Interviewer: The target is a MarR family transcriptional regulator from Deferribacterales: MYDNEHLCMDLILNIRKINRLLDKYTKYLNQKYNITLPQLICLYEIKKERSINLTELTRHVNLNNSAITGIIDRLEMKGYVQRVKSGQDRRIINIELTEKGIDFVDRSFQVLEEDCFFEKNKFDEQAIIDLIKSIHKITDSIDPEVKKMKIN

The starting minibinder is: PSAAELVAEALATGDDDARSAALDAVIEFAKGATPESGERLIREIKRGARERGVELTSERKVLIGDLVVDEFGSYAPNDVVDAVTATLDEVIDQ

Backbone model:
């Protein structure tokens, strides 16, 4: 139940509930597919861009730079991605999905549609799109001073 | 058992239940971690693994990455993730 007096607190409480559901989803992915959520996010972004260098990938997935290198190393060891030198500048390393990586990402989307952690069939597609837009507005409006804070 | 002991047990046994318990503990640990506690966690994992007859080789780095580093990357501030990642590289490369 939402009340105009306490909208910010209500939002915070519901975001915390979603985070706990994502914790459960992280365990599910590891148990069923031997993959982590950060790894799946990287695979999705690499597929979307087809070929992306590490700097660009880091910007797209909003993960720590030192963590991303380790994620890519492990995905390469699992056979899902490969490093490819750019044809124009051989100092630039691009990341691309292997055929195994493409197949895995495609199967993972099928599983998400069939075995989603929430009952998505109770929502029409436009409602989900509107929710995503609202989340983007929240993340874009986060106080610049909070974004700049160094927590040492 | 501590998060470090649960991870060490998962590394030693390879058991699915041990991995699940380790994930639960690391997720909760990462949510409250500092750079110092993150560094200490990594060193305690190395110690616990060694007590169980397991060396932290580059092959073991994949399991530790999946169980620990990715969870810190999902739940902890950047400075904590940097500390955990750097400490892990230090203890494995020895």
């Amino acid at each position: 139940m939402y009340d105009n007096e306490h909208l910010c607190m209500d939002l915070i409480l519901n975001i915390r509930k979603i985070n706990r559901l994502l914790d459960k989803y992280t365990k599910y992915l590891n148990q069923k597919y031997n993959i982590t959520l950060p790894q799946l996010i990287c695979l999705y972004e690499i597929k979307k861009e087809r070929s992306i260098n590490l700097t660009e990938l880091t910007r797209h997935v909003n993960l720590n730079n030192s963590a991303i290198t380790g994620i890519i190393d492990r995905l390469e060891m699992k056979g899902y991605v490969q490093r490819v030198k750019s044809g124009q500048d051989r100092r630039i390393i691009n990341i691309e999905l292997t055929e195994k990586g493409i197949d895995f990402v495609d199967r993972s989307f099928q599983v998400l549609e069939e075995d989603c952690f929430f009952e998505k069939n109770k929502f029409d597609e436009q409602a989900i799109i509107d929710l995503i837009k609202s989340i983007h507005k929240i993340t874009d409006s986060i106080d610049p001073e909070v974004k700049k804070m160094k927590i040492n | 058992p501590s998060a470090a002991e649960l991870v060490a047990e998962a590394l030693a046994t390879g058991d699915d239940d041990a991995r699940s318990a380790a994930l639960d503990a690391v997720i909760e640990f990462a949510k409250g971690a500092t750079p110092e506690s993150g560094e200490r966690l990594i060193r305690e994992i190395k110690r616990g693994a060694r007590e169980r007859g397991v060396e932290l080789t580059s092959e073991r780095k994949v399991l530790i990455g999946d169980l620990v580093v990715d969870e810190f990357g999902s739940y902890a501030p950047n400075d904590v993730v940097d500390a955990v990642t750097a400490t892990l590289d230090e203890v494995i490369d020895q």

Designer: All structures and binding outcomes here are computed predictions, not measurements.

Interviewer: How would you classify binder edits Ile27Gln/Asp66Glu?

Designer: Ile27 grazes target Asp23; Asp66 meets target Thr36 and Gln39 and forms salt bridges with Arg74 and Lys78. The pair is predicted to reduce affinity. No reliable pose emerges, so neither edit can be singled out.

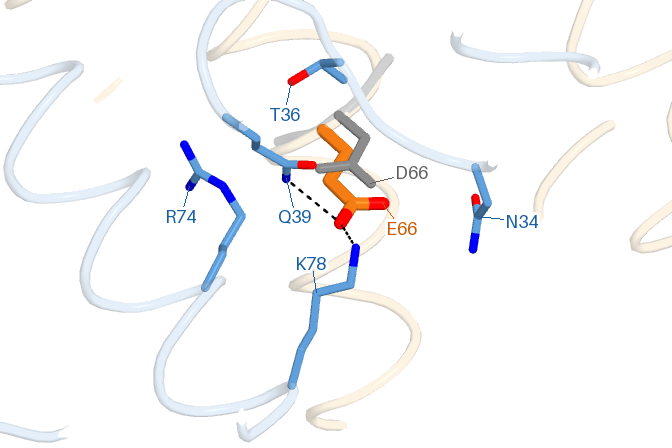
Binder Asp66Glu, old side chain gray and new orange, with target Thr36, Gln39, Arg74 and Lys78 in blue. Each close-up shows one of several predicted models, with close polar atoms joined by dashes; only those that persist from model to model count as bonds in the text.

Interviewer: True or false: Gly65Tyr/Asp82Ser would favor binding.

Designer: Gly65 brushes target Arg74, and Asp82 hydrogen-bonds to target Asn64 and Ser66. False: predicted binding is far worse, with no dependable pose. Tyrosine may crowd the interface, or serine may fall short of aspartate's partners.

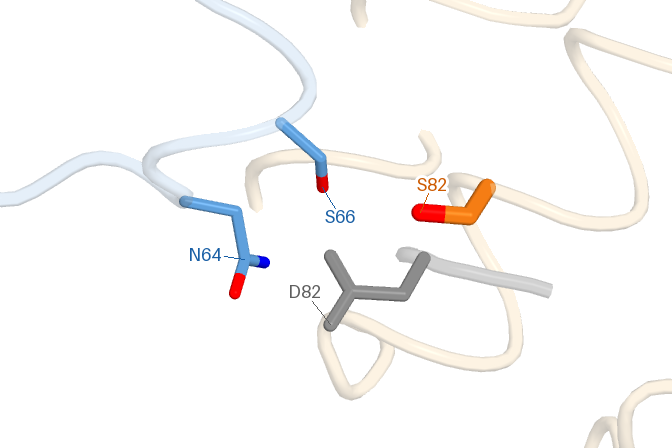
Asp82Ser beside target Asn64 and Ser66.

Interviewer: Ile27Tyr/Asp70Leu: keep or toss?

Designer: Ile27 lies near target Asp23. Asp70, on binder helix 4, hydrogen-bonds to target Thr36 and Gln39, touches Pro38 and pairs with Arg74. Toss: modelled binding falls sharply, leaving the placement uncertain. Leucine probably cannot satisfy that polar site.

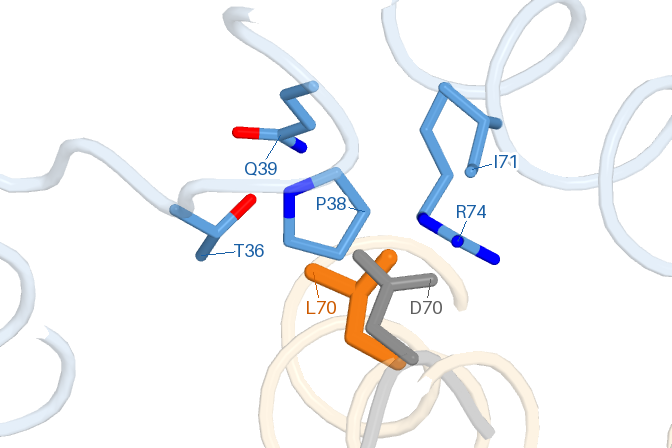
Asp70Leu among target Thr36, Pro38, Gln39 and Arg74.

Interviewer: Does Val62Leu/Asp70Ser improve on the incumbent?

Designer: Val62 rests against target Arg74 and Met77, near Asp70's polar network. No, predicted binding declines steeply, without a trustworthy pose. Serine may lack the necessary charge and reach, though Val62Leu could contribute.

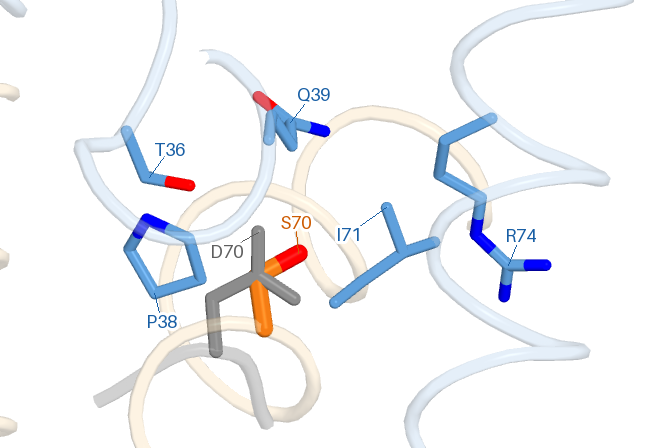
Asp70Ser with target Thr36, Gln39 and Arg74.

Interviewer: Is Leu23Glu/Tyr75Phe bad news?

Designer: Binder Leu23 leans on target Asn30, and Tyr75 hydrogen-bonds to target Asp23. Yes, very bad news for predicted binding, and the complex is unresolved. Losing tyrosine's hydroxyl or charging a packing position could each be responsible.

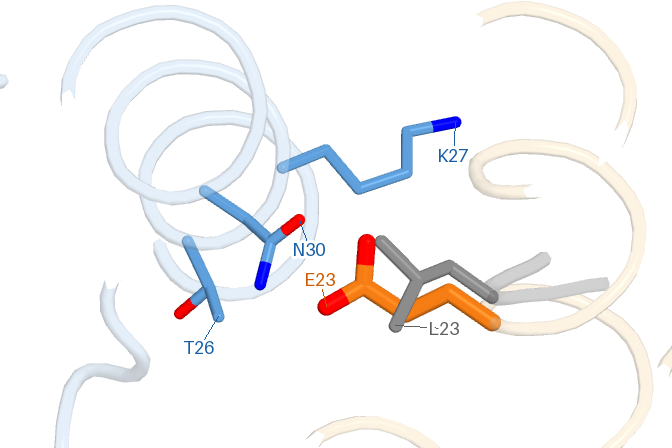
Leu23Glu near target Thr26, Lys27 and Asn30.

Interviewer: What affinity change is expected for Asp24Gly/Glu71Gln?

Designer: Asp24 forms a salt bridge with target Lys27; Glu71 skims target Thr26 and Thr36. An increase is expected, making this the incumbent. Both new residues touch the target only lightly, and binder Ser20 loses its hydrogen bonds to it, so the contacts don't explain the gain.

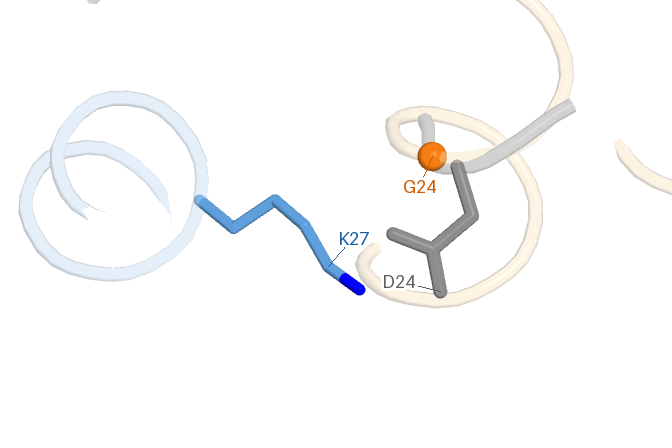
Asp24Gly beside target Lys27.

Interviewer: How would you classify Arg19Leu/Pro77Tyr?

Designer: Arg19 hydrogen-bonds to target Asn30, including its backbone; Pro77, in a binder loop, sits against target Ile151. This candidate is predicted to be strongly affinity-reducing and has no convincing pose. Leucine's side chain cannot make those bonds, and replacing proline may loosen the loop.

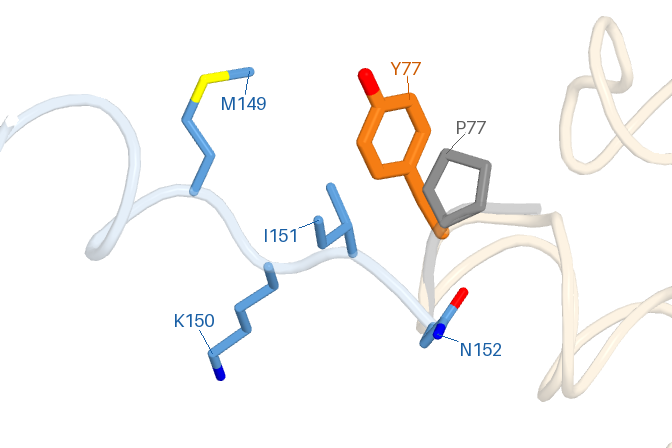
Pro77Tyr near target Ile151 and Asn152.

Interviewer: True or false: Asp66Gln/Asn78Lys would favor binding.

Designer: Asp66 pairs with target Arg74 and Lys78, while binder Asn78 hydrogen-bonds to target Asn64. False: predicted binding weakens. Gln66 hydrogen-bonds to target Asn34 and Lys78, the new lysine contacts target Asn152, and binder Asp70 loses target Thr36. Neutral hydrogen bonds may be poor replacements for the salt bridges.

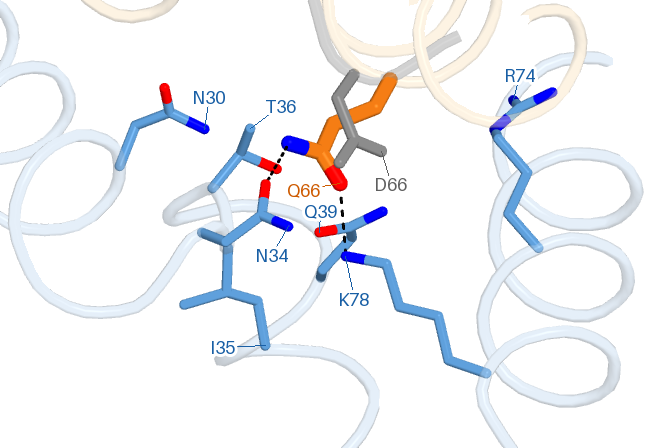
Asp66Gln among target Asn34, Thr36, Gln39, Arg74 and Lys78.

Interviewer: Asp66Ser/Asp70Leu: keep or toss?

Designer: Both aspartates engage target Thr36, Gln39 and Arg74. Toss: computed binding is far worse, with no reliable placement. Removing both carboxylates likely leaves this basic patch without charge partners.

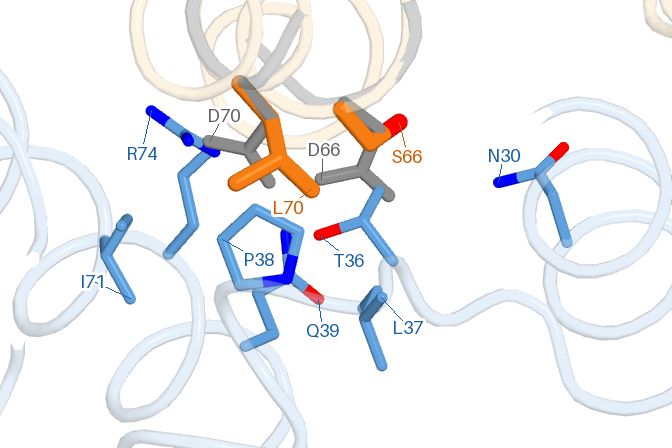
Asp66Ser/Asp70Leu laid onto the earlier design's pose, with target Thr36, Gln39 and Arg74.

Interviewer: Does Gly24Trp/Val81Met improve on the incumbent?

Designer: Gly24 grazes target Lys27, and Val81 rests on target Asn64. No, predicted binding declines. Trp24 reaches target Asp23, Lys24 and Lys27, and Met81 covers target Asn64, Ser66 and Ala67. Contact grows, but bulky hydrophobic groups may suit these largely polar surfaces poorly.

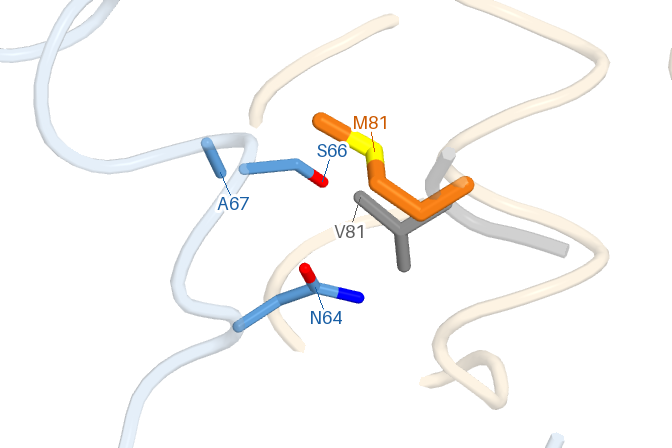
Val81Met beside target Asn64, Ser66 and Ala67.

Interviewer: Is Arg19Tyr/Val69Trp bad news?

Designer: Arg19 bonds to target Asn30; Val69 just reaches target Arg74. Yes, predicted binding is much weaker. Trp69 presses against target Ala67, Gly70, Ile71 and Arg74, while Tyr19 finds no lasting partner. Lost hydrogen bonds or crowding by tryptophan could explain it.

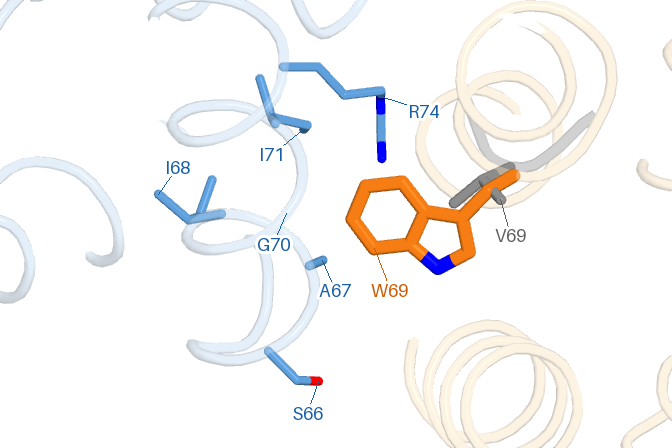
Val69Trp with target Ala67, Gly70, Ile71 and Arg74.

Interviewer: What affinity change is expected for Ser58Pro/Ser74Leu?

Designer: Ser58 brushes target Met77, and Ser74 brushes target Pro38. A predicted increase, so both edits join the incumbent. Pro58 makes no stable target contact, but Leu74 nestles against target Leu37 and Pro38. Covering that nonpolar patch plausibly helps, although the pair doesn't isolate it.

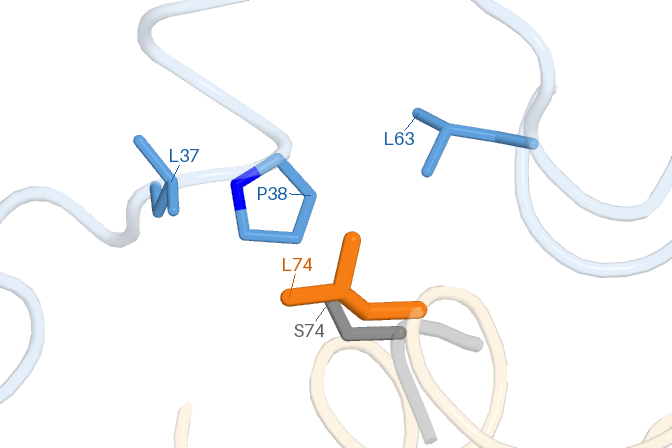
Ser74Leu near target Leu37, Pro38 and Leu63.

Interviewer: How would you classify Gly73Ala/Leu88His?

Designer: Gly73 lightly touches target Leu63, Asn64 and Ala67; Leu88 has no consistent target partner. The prediction is affinity-enhancing, and this becomes the incumbent. Ala73 skims target Leu63 and Ala67, and His88 grazes target Arg74. Such faint contacts explain little; alanine might stabilize binder helix 4.

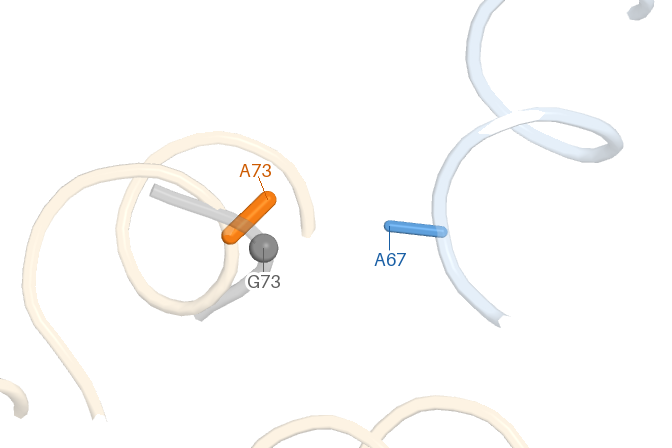
Gly73Ala beside target Ala67.

Interviewer: True or false: Lys31Pro/Leu74Phe would favor binding.

Designer: Lys31 pairs with target Asp23 but sits near the target's positive Arg20; Leu74 covers target Leu37 and Pro38. False: predicted binding is about the same, so the incumbent stays. Phe74 additionally reaches target Leu22 and Ile41, while Pro31 loses contact. Gains and losses may cancel.

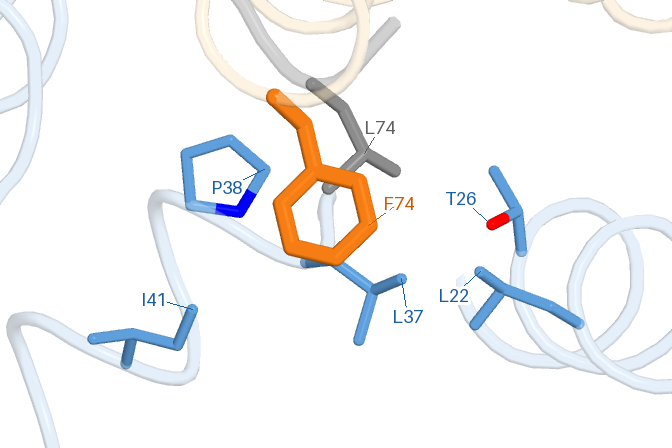
Leu74Phe among target Leu22, Leu37, Pro38 and Ile41.

Interviewer: Leu23Ile/Ile27Leu: keep or toss?

Designer: Leu23 now lies against target Thr26, Lys27 and Asn30, and Ile27 against target Thr26. Either: modelled binding hardly changes, and the incumbent remains. Ile23 retains target Lys27 and Asn30, while Leu27 meets target Asp23. These similar side chains apparently offer comparable packing.

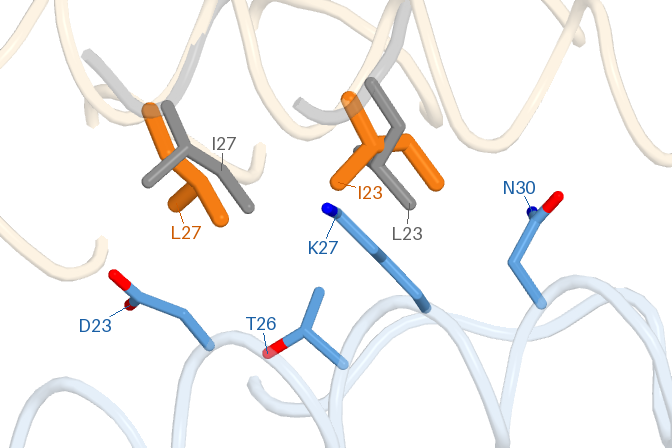
Leu23Ile/Ile27Leu with target Asp23, Thr26, Lys27 and Asn30.

Interviewer: Does Ser20Gln/Asn78Thr improve on the incumbent?

Designer: Ser20 grazes target Lys27, and Asn78 hydrogen-bonds to target Asn64. No, predicted binding is on a par, so neither edit is retained. Gln20 bonds to target Asn30 and the Lys27 backbone, while Thr78 only brushes target Asn64. New hydrogen bonds may offset the loss.

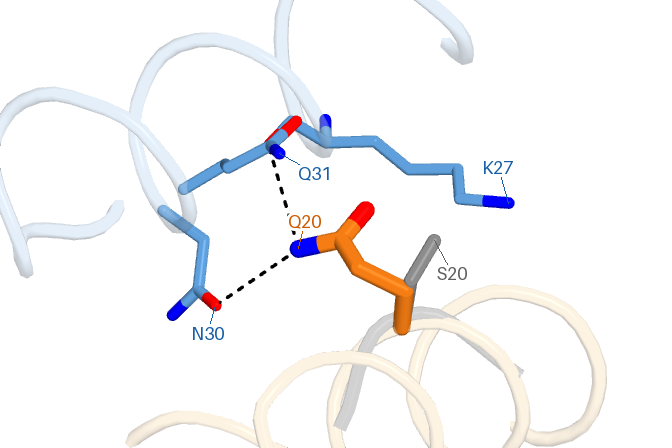
Ser20Gln near target Lys27, Asn30 and Gln31.

Interviewer: Which candidate is best overall?

Designer: The one carrying Asp24Gly/Ser58Pro/Glu71Gln/Gly73Ala/Ser74Leu/Leu88His. Its predicted binding is far better than the start's, and its interface is confidently modelled. Its sequence is: PSAAELVAEALATGDDDARSAALGAVIEFAKGATPESGERLIREIKRGARERGVELTPERKVLIGDLVVDQFALYAPNDVVDAVTATHDEVIDQ

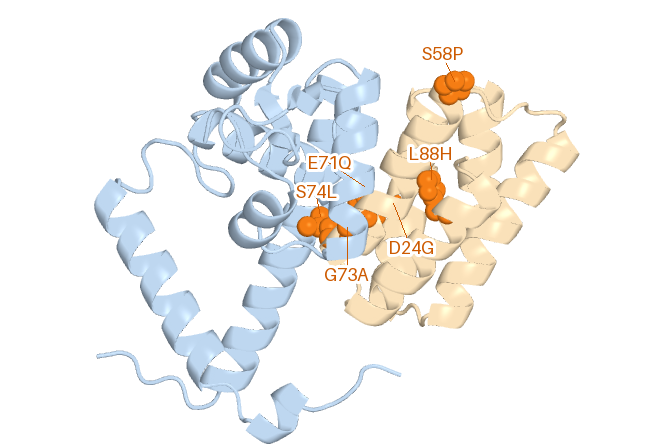
The final complex, target pale blue and binder pale orange, with side chains that differ from the start as orange spheres.

Interviewer: What does this target want from a binder?

Designer: The predictions favor aspartates at binder positions 66 and 70, facing target Thr36, Gln39, Arg74 and Lys78. Every candidate replacing either fares worse, even one keeping the charge with glutamate. Nearby, they favor alanine at 73 and a hydrophobic residue at 74, over target Leu37 and Pro38.

Around that center, the favored binder keeps aliphatic side chains at 23, 27 and 62, Tyr75 bonding to target Asp23, Pro77 against target Ile151, and Asp82 bonding to target Asn64 and Ser66. The predictions discourage replacing binder Arg19 or adding bulk at 24, 65, 69 and 81, even where contact grows. Because the edits come in pairs, each preference for a single position remains an inference.